# Side-chain swaps in an antibody Fv against 7,8-dihydroneopterin aldolase

The target was 7,8-dihydroneopterin aldolase from Bacteroidota: MVTIKLKQLRFFAHHGLYEEERKVSNEFIVDLEVAFESSIAVIKKMNETINYIKLYELVKADMLQTTDLIETLAMKISNNIHESYPRVKKVSILITKKYPPVINFSGNVAVSYVKEY

The starting Fv, numbered sequentially along each chain, was: VH: EVQLVESGGGLVQPGGSLRLSCAASGFTDKNTTNHWVRQAPGKGLEWVASINMFTEEAYYADSVKGRFTISADTSKNTAYLQMNSLRAEDTAVYYCARGPRGYGPGSFRVFGYWGQGTLVTVSS VL: DIQMTQSPSSLSASVGDRVTITCRASQSIGNYLAWYQQKPGKAPKLLIYSASTLQSGVPSRFSGSRSGTDFTLTISSLQPEDFATYYCQQYYSGSLALTFGQGTKVEIK

Structure prediction before any mutation:
Amino acid sequence: MVTIKLKQLRFFAHHGLYEEERKVSNEFIVDLEVAFESSIAVIKKMNETINYIKLYELVKADMLQTTDLIETLAMKISNNIHESYPRVKKVSILITKKYPPVINFSGNVAVSYVKEY
Amino acid sequence: EVQLVESGGGLVQPGGSLRLSCAASGFTDKNTTNHWVRQAPGKGLEWVASINMFTEEAYYADSVKGRFTISADTSKNTAYLQMNSLRAEDTAVYYCARGPRGYGPGSFRVFGYWGQGTLVTVSS
Amino acid sequence: DIQMTQSPSSLSASVGDRVTITCRASQSIGNYLAWYQQKPGKAPKLLIYSASTLQSGVPSRFSGSRSGTDFTLTISSLQPEDFATYYCQQYYSGSLALTFGQGTKVEIK
């Protein structure tokens, strides 16, 4: 099993249910792990692995679409990766919303989602 | 308006080759999966091959693996099926199909849109 | 590969009849099942996805259901335009291969 990790991907978006979250661009950090089985003893060509630039673009496309719940966003990203790369066996994603501008909250909130295919 | 148009069908001898094209128009989502599904005369539907138009990941039915190659020209929104070492049992109408977003989980593998098909005849 | 066993292979019915077609998967596929209608000389048309979700523009007389690995397409009151061949198709996420049932031809009695 080979795992590709994209760490600390940074996005600015408006995800959330609260009006304050919709008005102000918030910082999101995405950590992604994508696992697949190699049928080849040693990977030497791009078509034998998963292109991490294309993985980034898949994450970016969903992160640019405002979504009410970051749980939903995490699930959408996981499913879109598998549908675009059907040989993926596992997606692990962590989405961190940094300092959401909501009353009576100070800190970061994160959702971790793991899906096996 | 959404359209899928197949071309490249015809008559070919056993062992020969053909290249099918599927030109797509009217799709707004760049990430979708293009499929080839065939139907032999008087028979049911058989999935042949698929390619994701963004990642270019391709996968094949066992019956065509090693003989057929699916490819994409993403700038033209067009998929191709190169068919080599053709056999009599490959005789069929070949449909192009697409599964864009909108069908829930597994959406790209749901055949929401179909072309009208192109006939491939493999005969001596 | 996941085999889809569809029954019956054909049936005869009158306008207004209730028609039931079944597919059985050779393993668990969850709700990853679609139904298609095909008329002679035409491409197939999607009717139902996710086992029971009706595609936009498909009449409400069509419905789908699942019990375990058994899937059912029901036409509550058959119309003249419903005489066609119907196929199920699995798209289970754990398999690369996509497979169809053998088809069910619905004919005029």
């Amino acid at each position: 099993m080979v795992t590709i990790k994209l760490k600390q991907l940074r996005f600015f978006a408006h995800h959330g249910l609260y009006e304050e979250e919709r008005k102000v661009s918030n910082e999101f950090i995405v950590d992604l792990e994508v696992a697949f089985e190699s049928s080849i003893a040693v990977i030497k060509k791009m078509n034998e692995t998963i292109n991490y630039i294309k993985l980034y673009e898949l994450v970016k496309a969903d992160m640019l679409q405002t979504t009410d719940l970051i749980e939903t966003l995490a699930m959408k990203i996981s499913n879109n990766i598998h549908e675009s790369y059907p040989r993926v066996k596992k997606v692990s994603i962590l989405i961190t919303k940094k300092y959401p501008p909501v009353i009576n909250f100070s800190g970061n909130v994160a959702v971790s989602y793991v899906k096996e295919y | 308006e959404v359209q899928l148009v197949e071309s490249g069908g015809g008559l070919v001898q056993p062992g020969g080759s053909l290249r099918l094209s599927c030109a797509a128009s009217g799709f707004t989502d760049k990430n979708t999966t293009n499929h080839w599904v065939r139907q032999a005369p008087g028979k049911g539907l058989e999935w042949v091959a698929s390619i994701n138009m963004f990642t270019e990941e391709a996968y094949y039915a066992d019956s065509v693996k090693g003989r057929f190659t699916i490819s994409a020209d993403t700038s033209k929104n067009t998929a191709y099926l190169q068919m080599n070492s053709l056999r009599a049992e490959d005789t069929a109408v070949y449909y192009c199909a697409r599964g864009p977003r909108g069908y829930g989980p597994g959406s790209f593998r749901v055949f929401g849109y179909w072309g009208q098909g192109t006939l491939v005849t493999v005969s001596s | 590969d996941i085999q889809m066993t569809q029954s019956p292979s054909s049936l005869s019915a009158s306008v207004g009849d209730r028609v039931t077609i079944t597919c059985r998967a050779s393993q668990s596929i969850g709700n990853y099942l679609a139904w298609y209608q095909q008329k002679p000389g035409k491409a197939p048309k999607l009717l139902i996805y996710s086992a029971s979700t009706l595609q936009s523009g498909v009449p409400s007389r069509f419905s789908g259901s699942r019990s375990g690995t058994d899937f059912t397409l029901t036409i509550s009151s058959l119309q003249p335009e419903d005489f066609a061949t119907y196929y199920c198709q699995q798209y289970y996420s754990g398999s690369l291969a996509l497979t169809f049932g053998q088809g069910t031809k619905v004919e005029i009695k």

None of these antibodies was made or assayed, so every structure and every effect on binding is a prediction.

## VH R101K

The swap VH R101K, in CDR-H3, ranked about level with the starting Fv, which remained the working design. Arginine had hydrogen-bonded to target N80, whereas the shorter lysine kept the positive charge but found no lasting partner. The bond to N80 apparently contributed little.

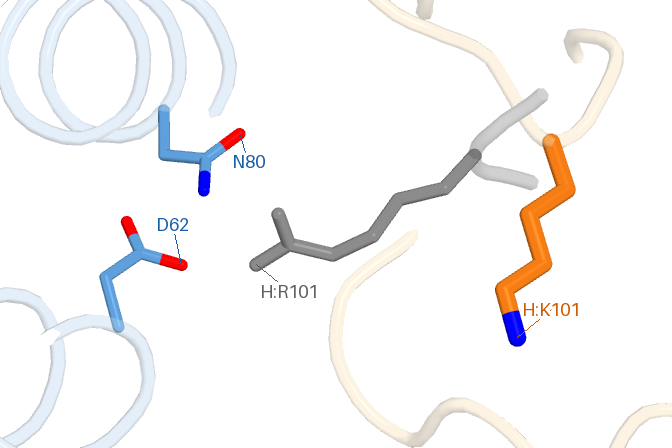
VH R101K is shown near target D62 and N80, with the old side chain gray, the new one orange and target residues blue. Each close-up shows one of several predicted models, with close polar atoms joined by dashes; the text follows the consensus of the predictions, so the two can differ.

## VH T55G and G106N

Pairing VH T55G in CDR-H2 with VH G106N in CDR-H3 gave a design that ranked far worse and was dropped. T55 had hydrogen-bonded to the backbone of target S84 and rested against S84 and Y85, while the G106 backbone had bonded to target E83. The variant could not be placed reliably, so its contacts were unknown. Removing threonine's hydroxyl and methyl groups could have been costly, as could adding a side chain where the loop ran close to the target.

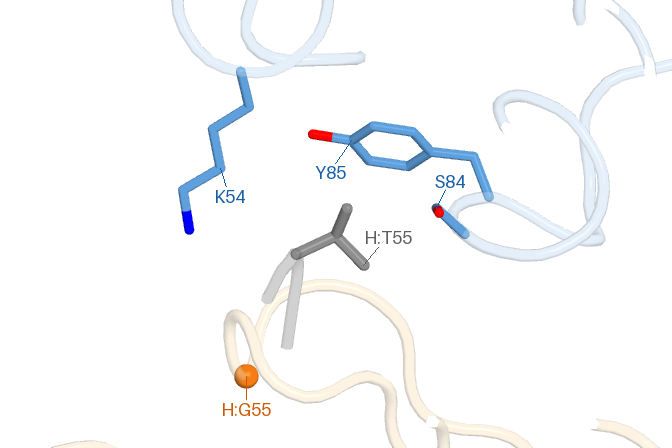
VH T55G is shown with target K54, S84 and Y85, the variant laid onto the earlier design's pose.

## VH N31F and F108H

The calculation favored VH N31F in CDR-H1 together with VH F108H in CDR-H3, and this became the working design. N31 had hydrogen-bonded to target S84. Phenylalanine instead lay against L58 and A61, nonpolar residues on a target helix that plausibly suited an aromatic ring. H108 kept the backbone bond and close contact that F108 had made with target E83. Elsewhere, VH P105 met target N79, and VH R101 let go of N80. The new hydrophobic contact was the likelier source of the gain, although the swaps were not separated.

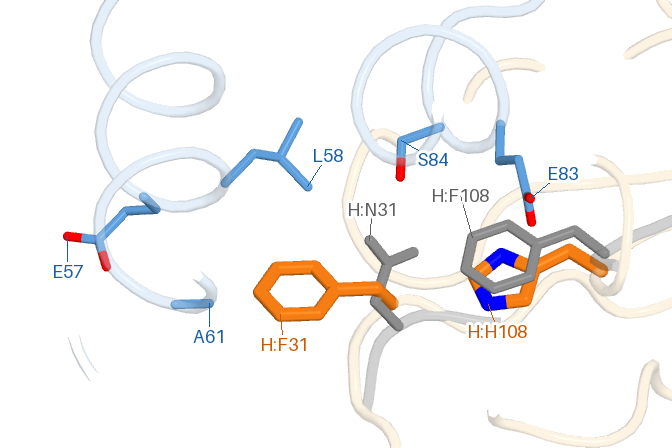
VH N31F and F108H are shown with target E57, L58, A61, E83 and S84.

## VH G104Y and P105S

With the neighboring CDR-H3 swaps VH G104Y and P105S, the design ranked better, and both were carried forward. Neither new residue made much contact. G104 had grazed target E83, and Y104 only grazed N79. P105 had rested on target N79, whereas S105 lay at the fringe of N79, E83, K115 and Y117.

The clearer change was next door, where VH Y103 settled against target K76 and formed a backbone hydrogen bond to N79, while VH S107 lost its backbone bond to E83. Glycine and proline both strongly influence backbone shape, so replacing them may have let the loop present Y103 to the helix.

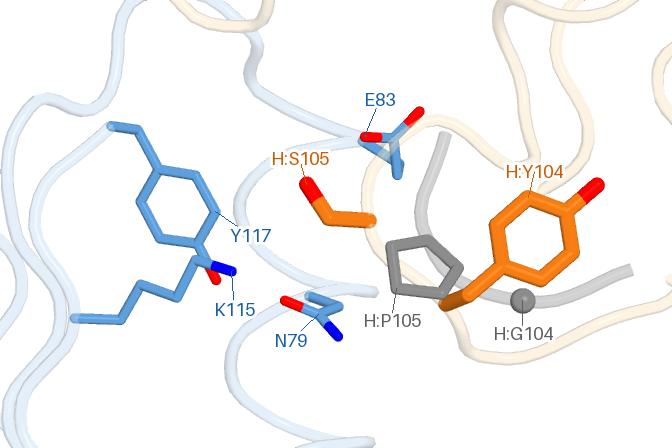
VH G104Y and P105S are shown with target N79, E83, K115 and Y117.

## VH N52W and VL S93A

VH N52W in CDR-H2, combined with VL S93A in CDR-L3, was strongly disfavored by the calculation and was not kept. In the working design, N52 sat against target S84 and S93 against target Y117. No trustworthy arrangement emerged for the variant. Tryptophan may have been too large for the space beside S84, but a cost from losing the serine hydroxyl could not be excluded.

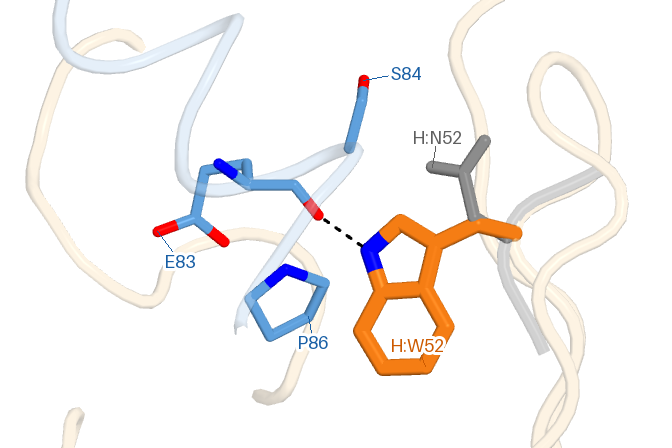
VH N52W is shown with target E83, S84 and P86.

## VH Y59F and S105N

The design carrying VH Y59F in CDR-H2 and VH S105N in CDR-H3 ranked worse and was set aside. Phenylalanine covered target P86 as tyrosine had. N105 reached further than serine, hydrogen-bonding to target H82 and leaning on Y117, and VH Y103 gained contact with N80. However, a salt bridge that the working design made between VH R109 and target E83 disappeared. That ion pair may have been worth more than the added contacts.

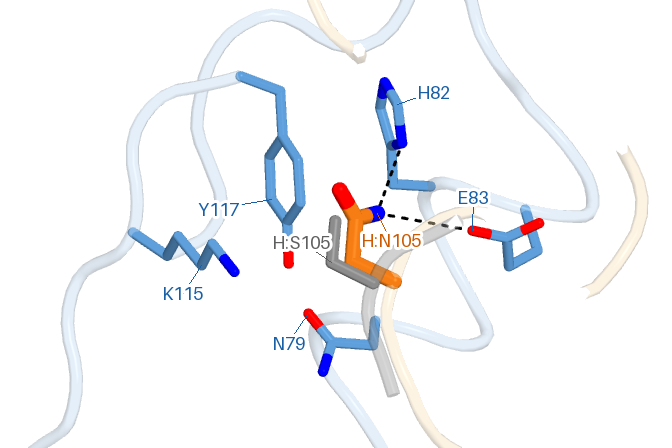
VH S105N is shown with target N79, H82, E83, K115 and Y117.

## VH Y59N

On its own, VH Y59N ranked better and entered the working design. The tyrosine ring had lain on target P86, which the smaller, polar asparagine hardly reached. Meanwhile, over in CDR-H3, VH Y103 gained a hydrogen bond to Q65 in a target loop. The local contacts did not explain the improvement, though giving up the ring may have allowed the Fv to sit slightly differently.

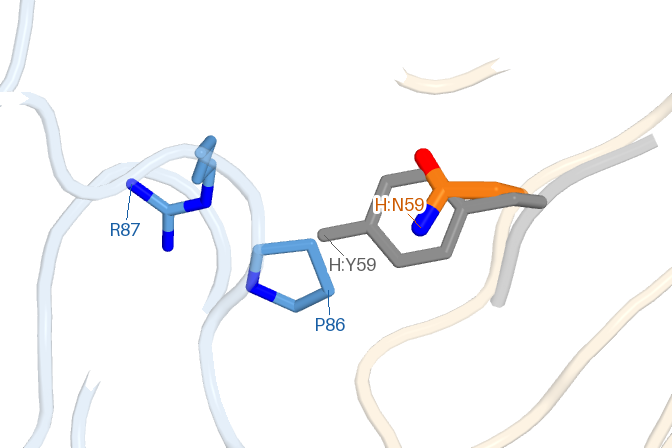
VH Y59N is shown with target P86 and R87.

## VH Y103D and S107T

The calculation disfavored the CDR-H3 pair VH Y103D and S107T, leaving the working design unchanged. Y103 had engaged target Q65, K76 and N79, but aspartate held none of them consistently. T107, like serine, merely skimmed target E83. VH H108 gained a hydrogen bond to E83, while VH R109 lost its salt bridge there. A short carboxylate probably could not replace tyrosine's broad ring and far-reaching hydroxyl, even with a target lysine nearby.

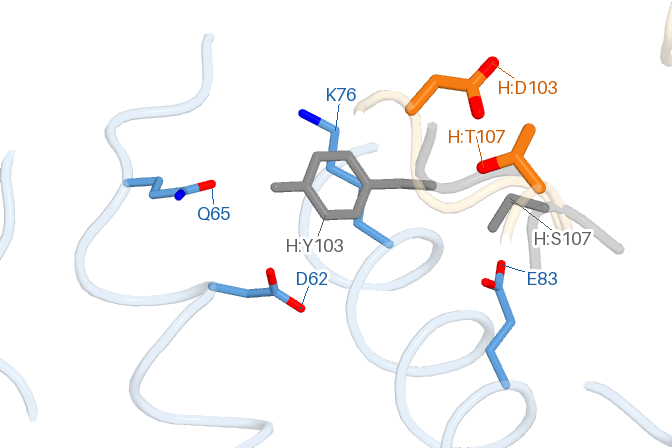
VH Y103D and S107T are shown with target D62, Q65, K76 and E83.

## VH N59R and S105H

Introducing VH N59R and S105H produced a design that ranked much worse and was discarded. Arginine lost even the faint contact that N59 had with target P86. H105 made far more contact than serine, hydrogen-bonding to target H82 and E83 and fitting against N79 and Y117. Yet VL S93 came away from target Y117, and VL L96 from P86. The histidine may have displaced the light chain, or the arginine may have been unwelcome near target R87.

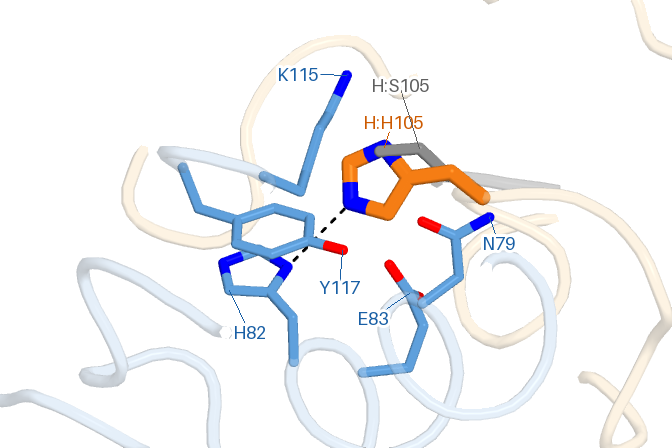
VH S105H is shown with target N79, H82, E83, K115 and Y117.

## VL S93E

The single swap VL S93E ranked worse and was not adopted. Glutamate preserved serine's contact with target Y117 and added a salt bridge to K115 on a target strand, but the hydrogen bond from VH Y103 to target Q65 was lost. Exposed ion pairs often gain little because both partners must shed water, and this one may not have repaid the disturbance elsewhere.

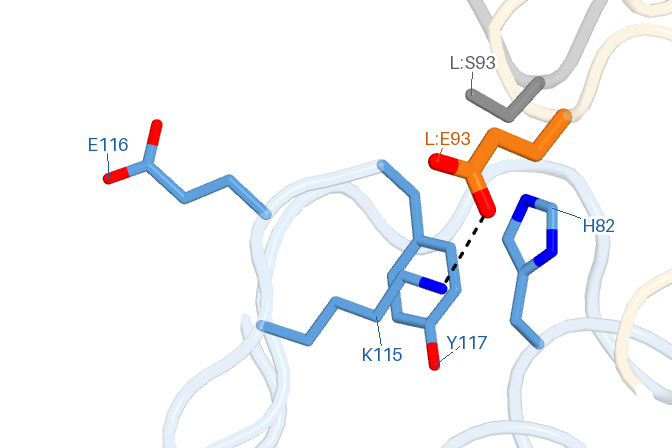
VL S93E is shown with target H82, K115, E116 and Y117.

## VH N52S and S107K

VH N52S with VH S107K was heavily disfavored, and neither swap was retained. Serine stayed against target S84, as asparagine had. K107 bonded to target E83, which S107 had only brushed, but did so through its backbone. VH K30 gained a salt bridge to target E57, and VH E57 a hydrogen bond to the backbone of target R87. Against these gains, VH Y103 lost its backbone bond to N79 and VH R109 its salt bridge to E83, suggesting that these CDR-H3 anchors mattered more.

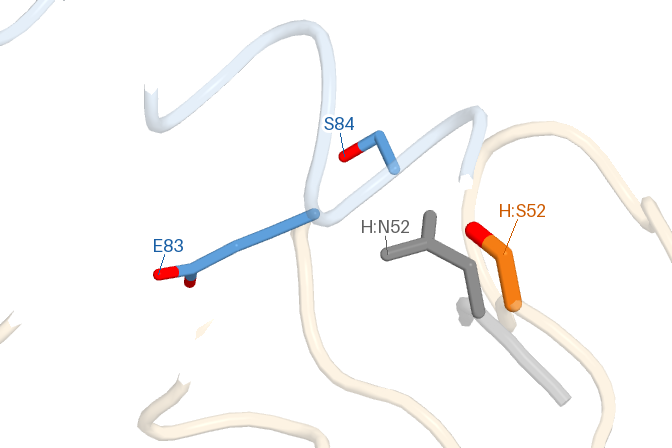
VH N52S is shown with target E83 and S84.

## VL Y32H and G94V

A design with VL Y32H in CDR-L1 and VL G94V in CDR-L3 ranked far worse and went no further. Y32 had just reached target K115, and histidine had no stable partner. G94 had skirted target K89 and Y117, whereas valine pressed against H82 and P86.

The heavy chain's contacts shifted too. VH F31 met target E57, and VH R101 touched N80 and paired with D62, but VH Y103 lost its bonds to Q65 and N79 and VH H108 its backbone bond to E83. The branched valine may have levered the Fv into a poorer position.

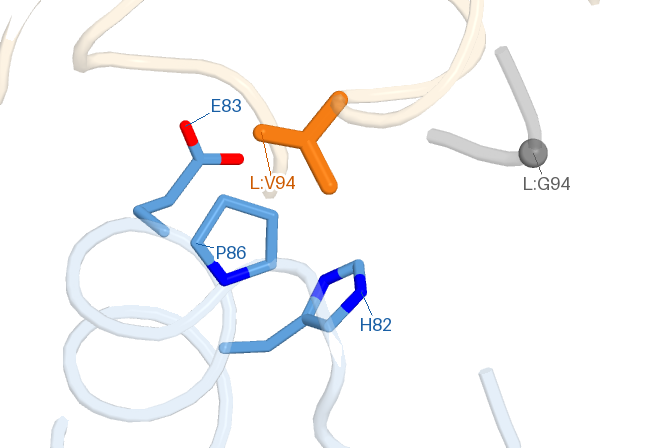
VL G94V is shown with target H82, E83 and P86, the old binder laid onto the new pose.

## VH F31N and VL Y32D

The reversion VH F31N, accompanied by VL Y32D, ranked worse, so the working design stood. N31 recovered its hydrogen bond to target S84 at the expense of the ring's contact with L58 and A61. D32 did not engage target K115 despite its complementary charge, and VH Y103 lost its bond to Q65. The result was consistent with a useful hydrophobic contact at VH 31, although the aspartate could have shared the blame.

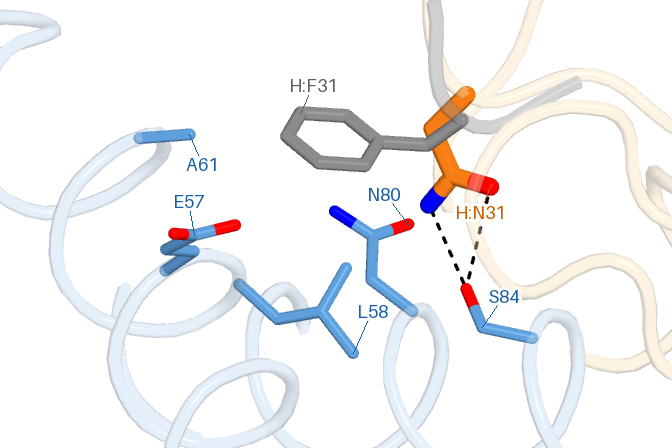
VH F31N is shown with target E57, L58, A61, N80 and S84.

## VH F31N and N59Y

Restoring two starting residues through VH F31N and N59Y was disfavored by the calculation, and the design was not kept. N31 again traded target L58 and A61 for the bond to S84, and Y59 returned to target P86. The bond between VH Y103 and target Q65 vanished, mirroring its appearance with Y59N. Since that swap had been favored alone, undoing it could account for some or all of the decline.

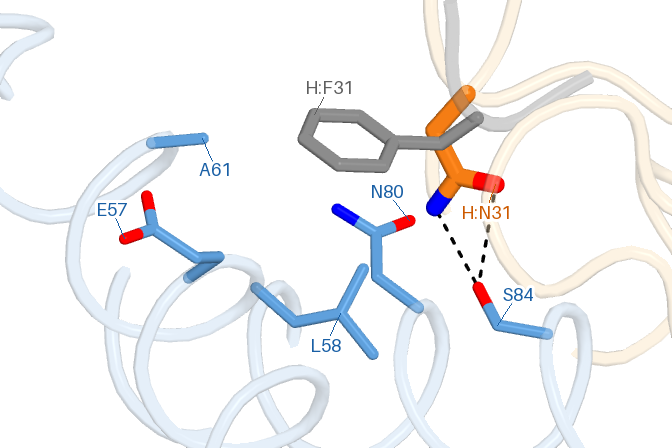
VH F31N is shown beside target E57, L58, A61, N80 and S84.

## VH R109H and VL L96N

Together, VH R109H in CDR-H3 and VL L96N in CDR-L3 ranked far worse and were rejected. Histidine, shorter and mostly uncharged, kept only marginal contact with target E83 in place of arginine's salt bridge. Polar N96 abandoned the P86 ring that leucine had covered. VH S107 regained its backbone bond to E83, but VH Y103 lost its bond to N79 and VL S93 left Y117. Each swap removed a chemically well-matched pairing, so either could have driven the fall.

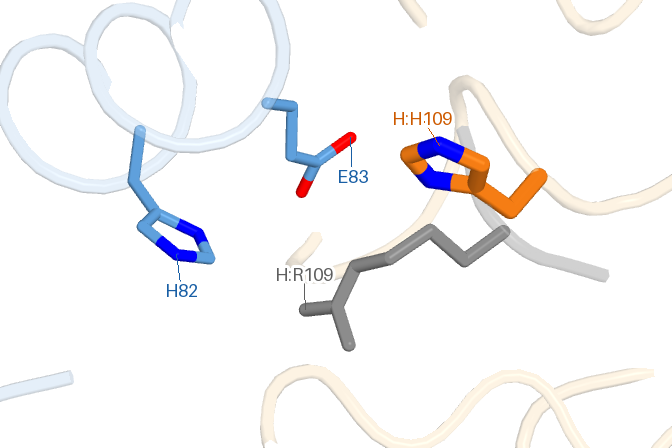
VH R109H is shown with target H82 and E83.

## What the predictions favored at this site

The best design was the one obtained with VH Y59N, which also carried VH N31F, G104Y, P105S and F108H. It ranked far better than the starting Fv and had a confidently modelled interface.

Its sequence was: VH: EVQLVESGGGLVQPGGSLRLSCAASGFTDKFTTNHWVRQAPGKGLEWVASINMFTEEANYADSVKGRFTISADTSKNTAYLQMNSLRAEDTAVYYCARGPRGYYSGSHRVFGYWGQGTLVTVSS VL: DIQMTQSPSSLSASVGDRVTITCRASQSIGNYLAWYQQKPGKAPKLLIYSASTLQSGVPSRFSGSRSGTDFTLTISSLQPEDFATYYCQQYYSGSLALTFGQGTKVEIK

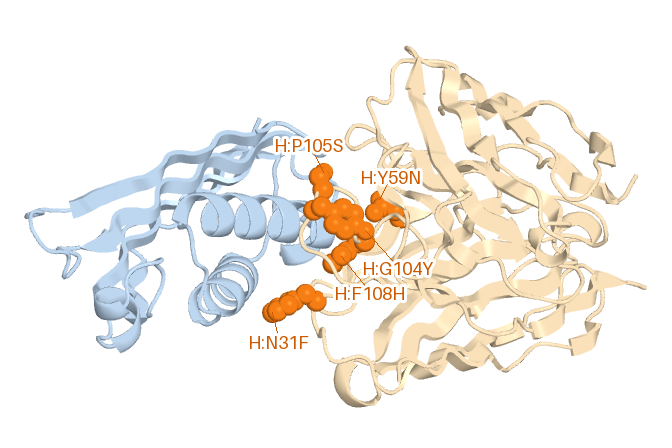
The whole final complex is shown with the target pale blue, the binder pale orange and side chains that differ from the start as orange spheres.

The predictions favored aromatic rings against the target's helices: VH F31 on L58 and A61, the never-varied VH F54 on K54, E57 and L58, and VH Y103 on K76, with hydrogen bonds to Q65 and N79. Target E83 was best served by backbone bonds from VH G106 and H108 and a long, positive side chain at VH 109. Along target S84 to R87, the preferred design kept compact polar residues at VH 52 and 55, an acidic VH E57 opposite R87 and a nonpolar VL L96 on P86. Asparagine was favored over tyrosine at VH 59, and serine over glutamate at VL 93 beside Y117.

Designs that enlarged VH 52, 106 or 107 or VL 94, or replaced VH S105 with asparagine or histidine, were disfavored, though each carried a second swap. Acidic residues placed near target K76 or K115 brought no predicted benefit. Above all, the predictions argued against adding contacts at the cost of those made by VH Y103 and R109.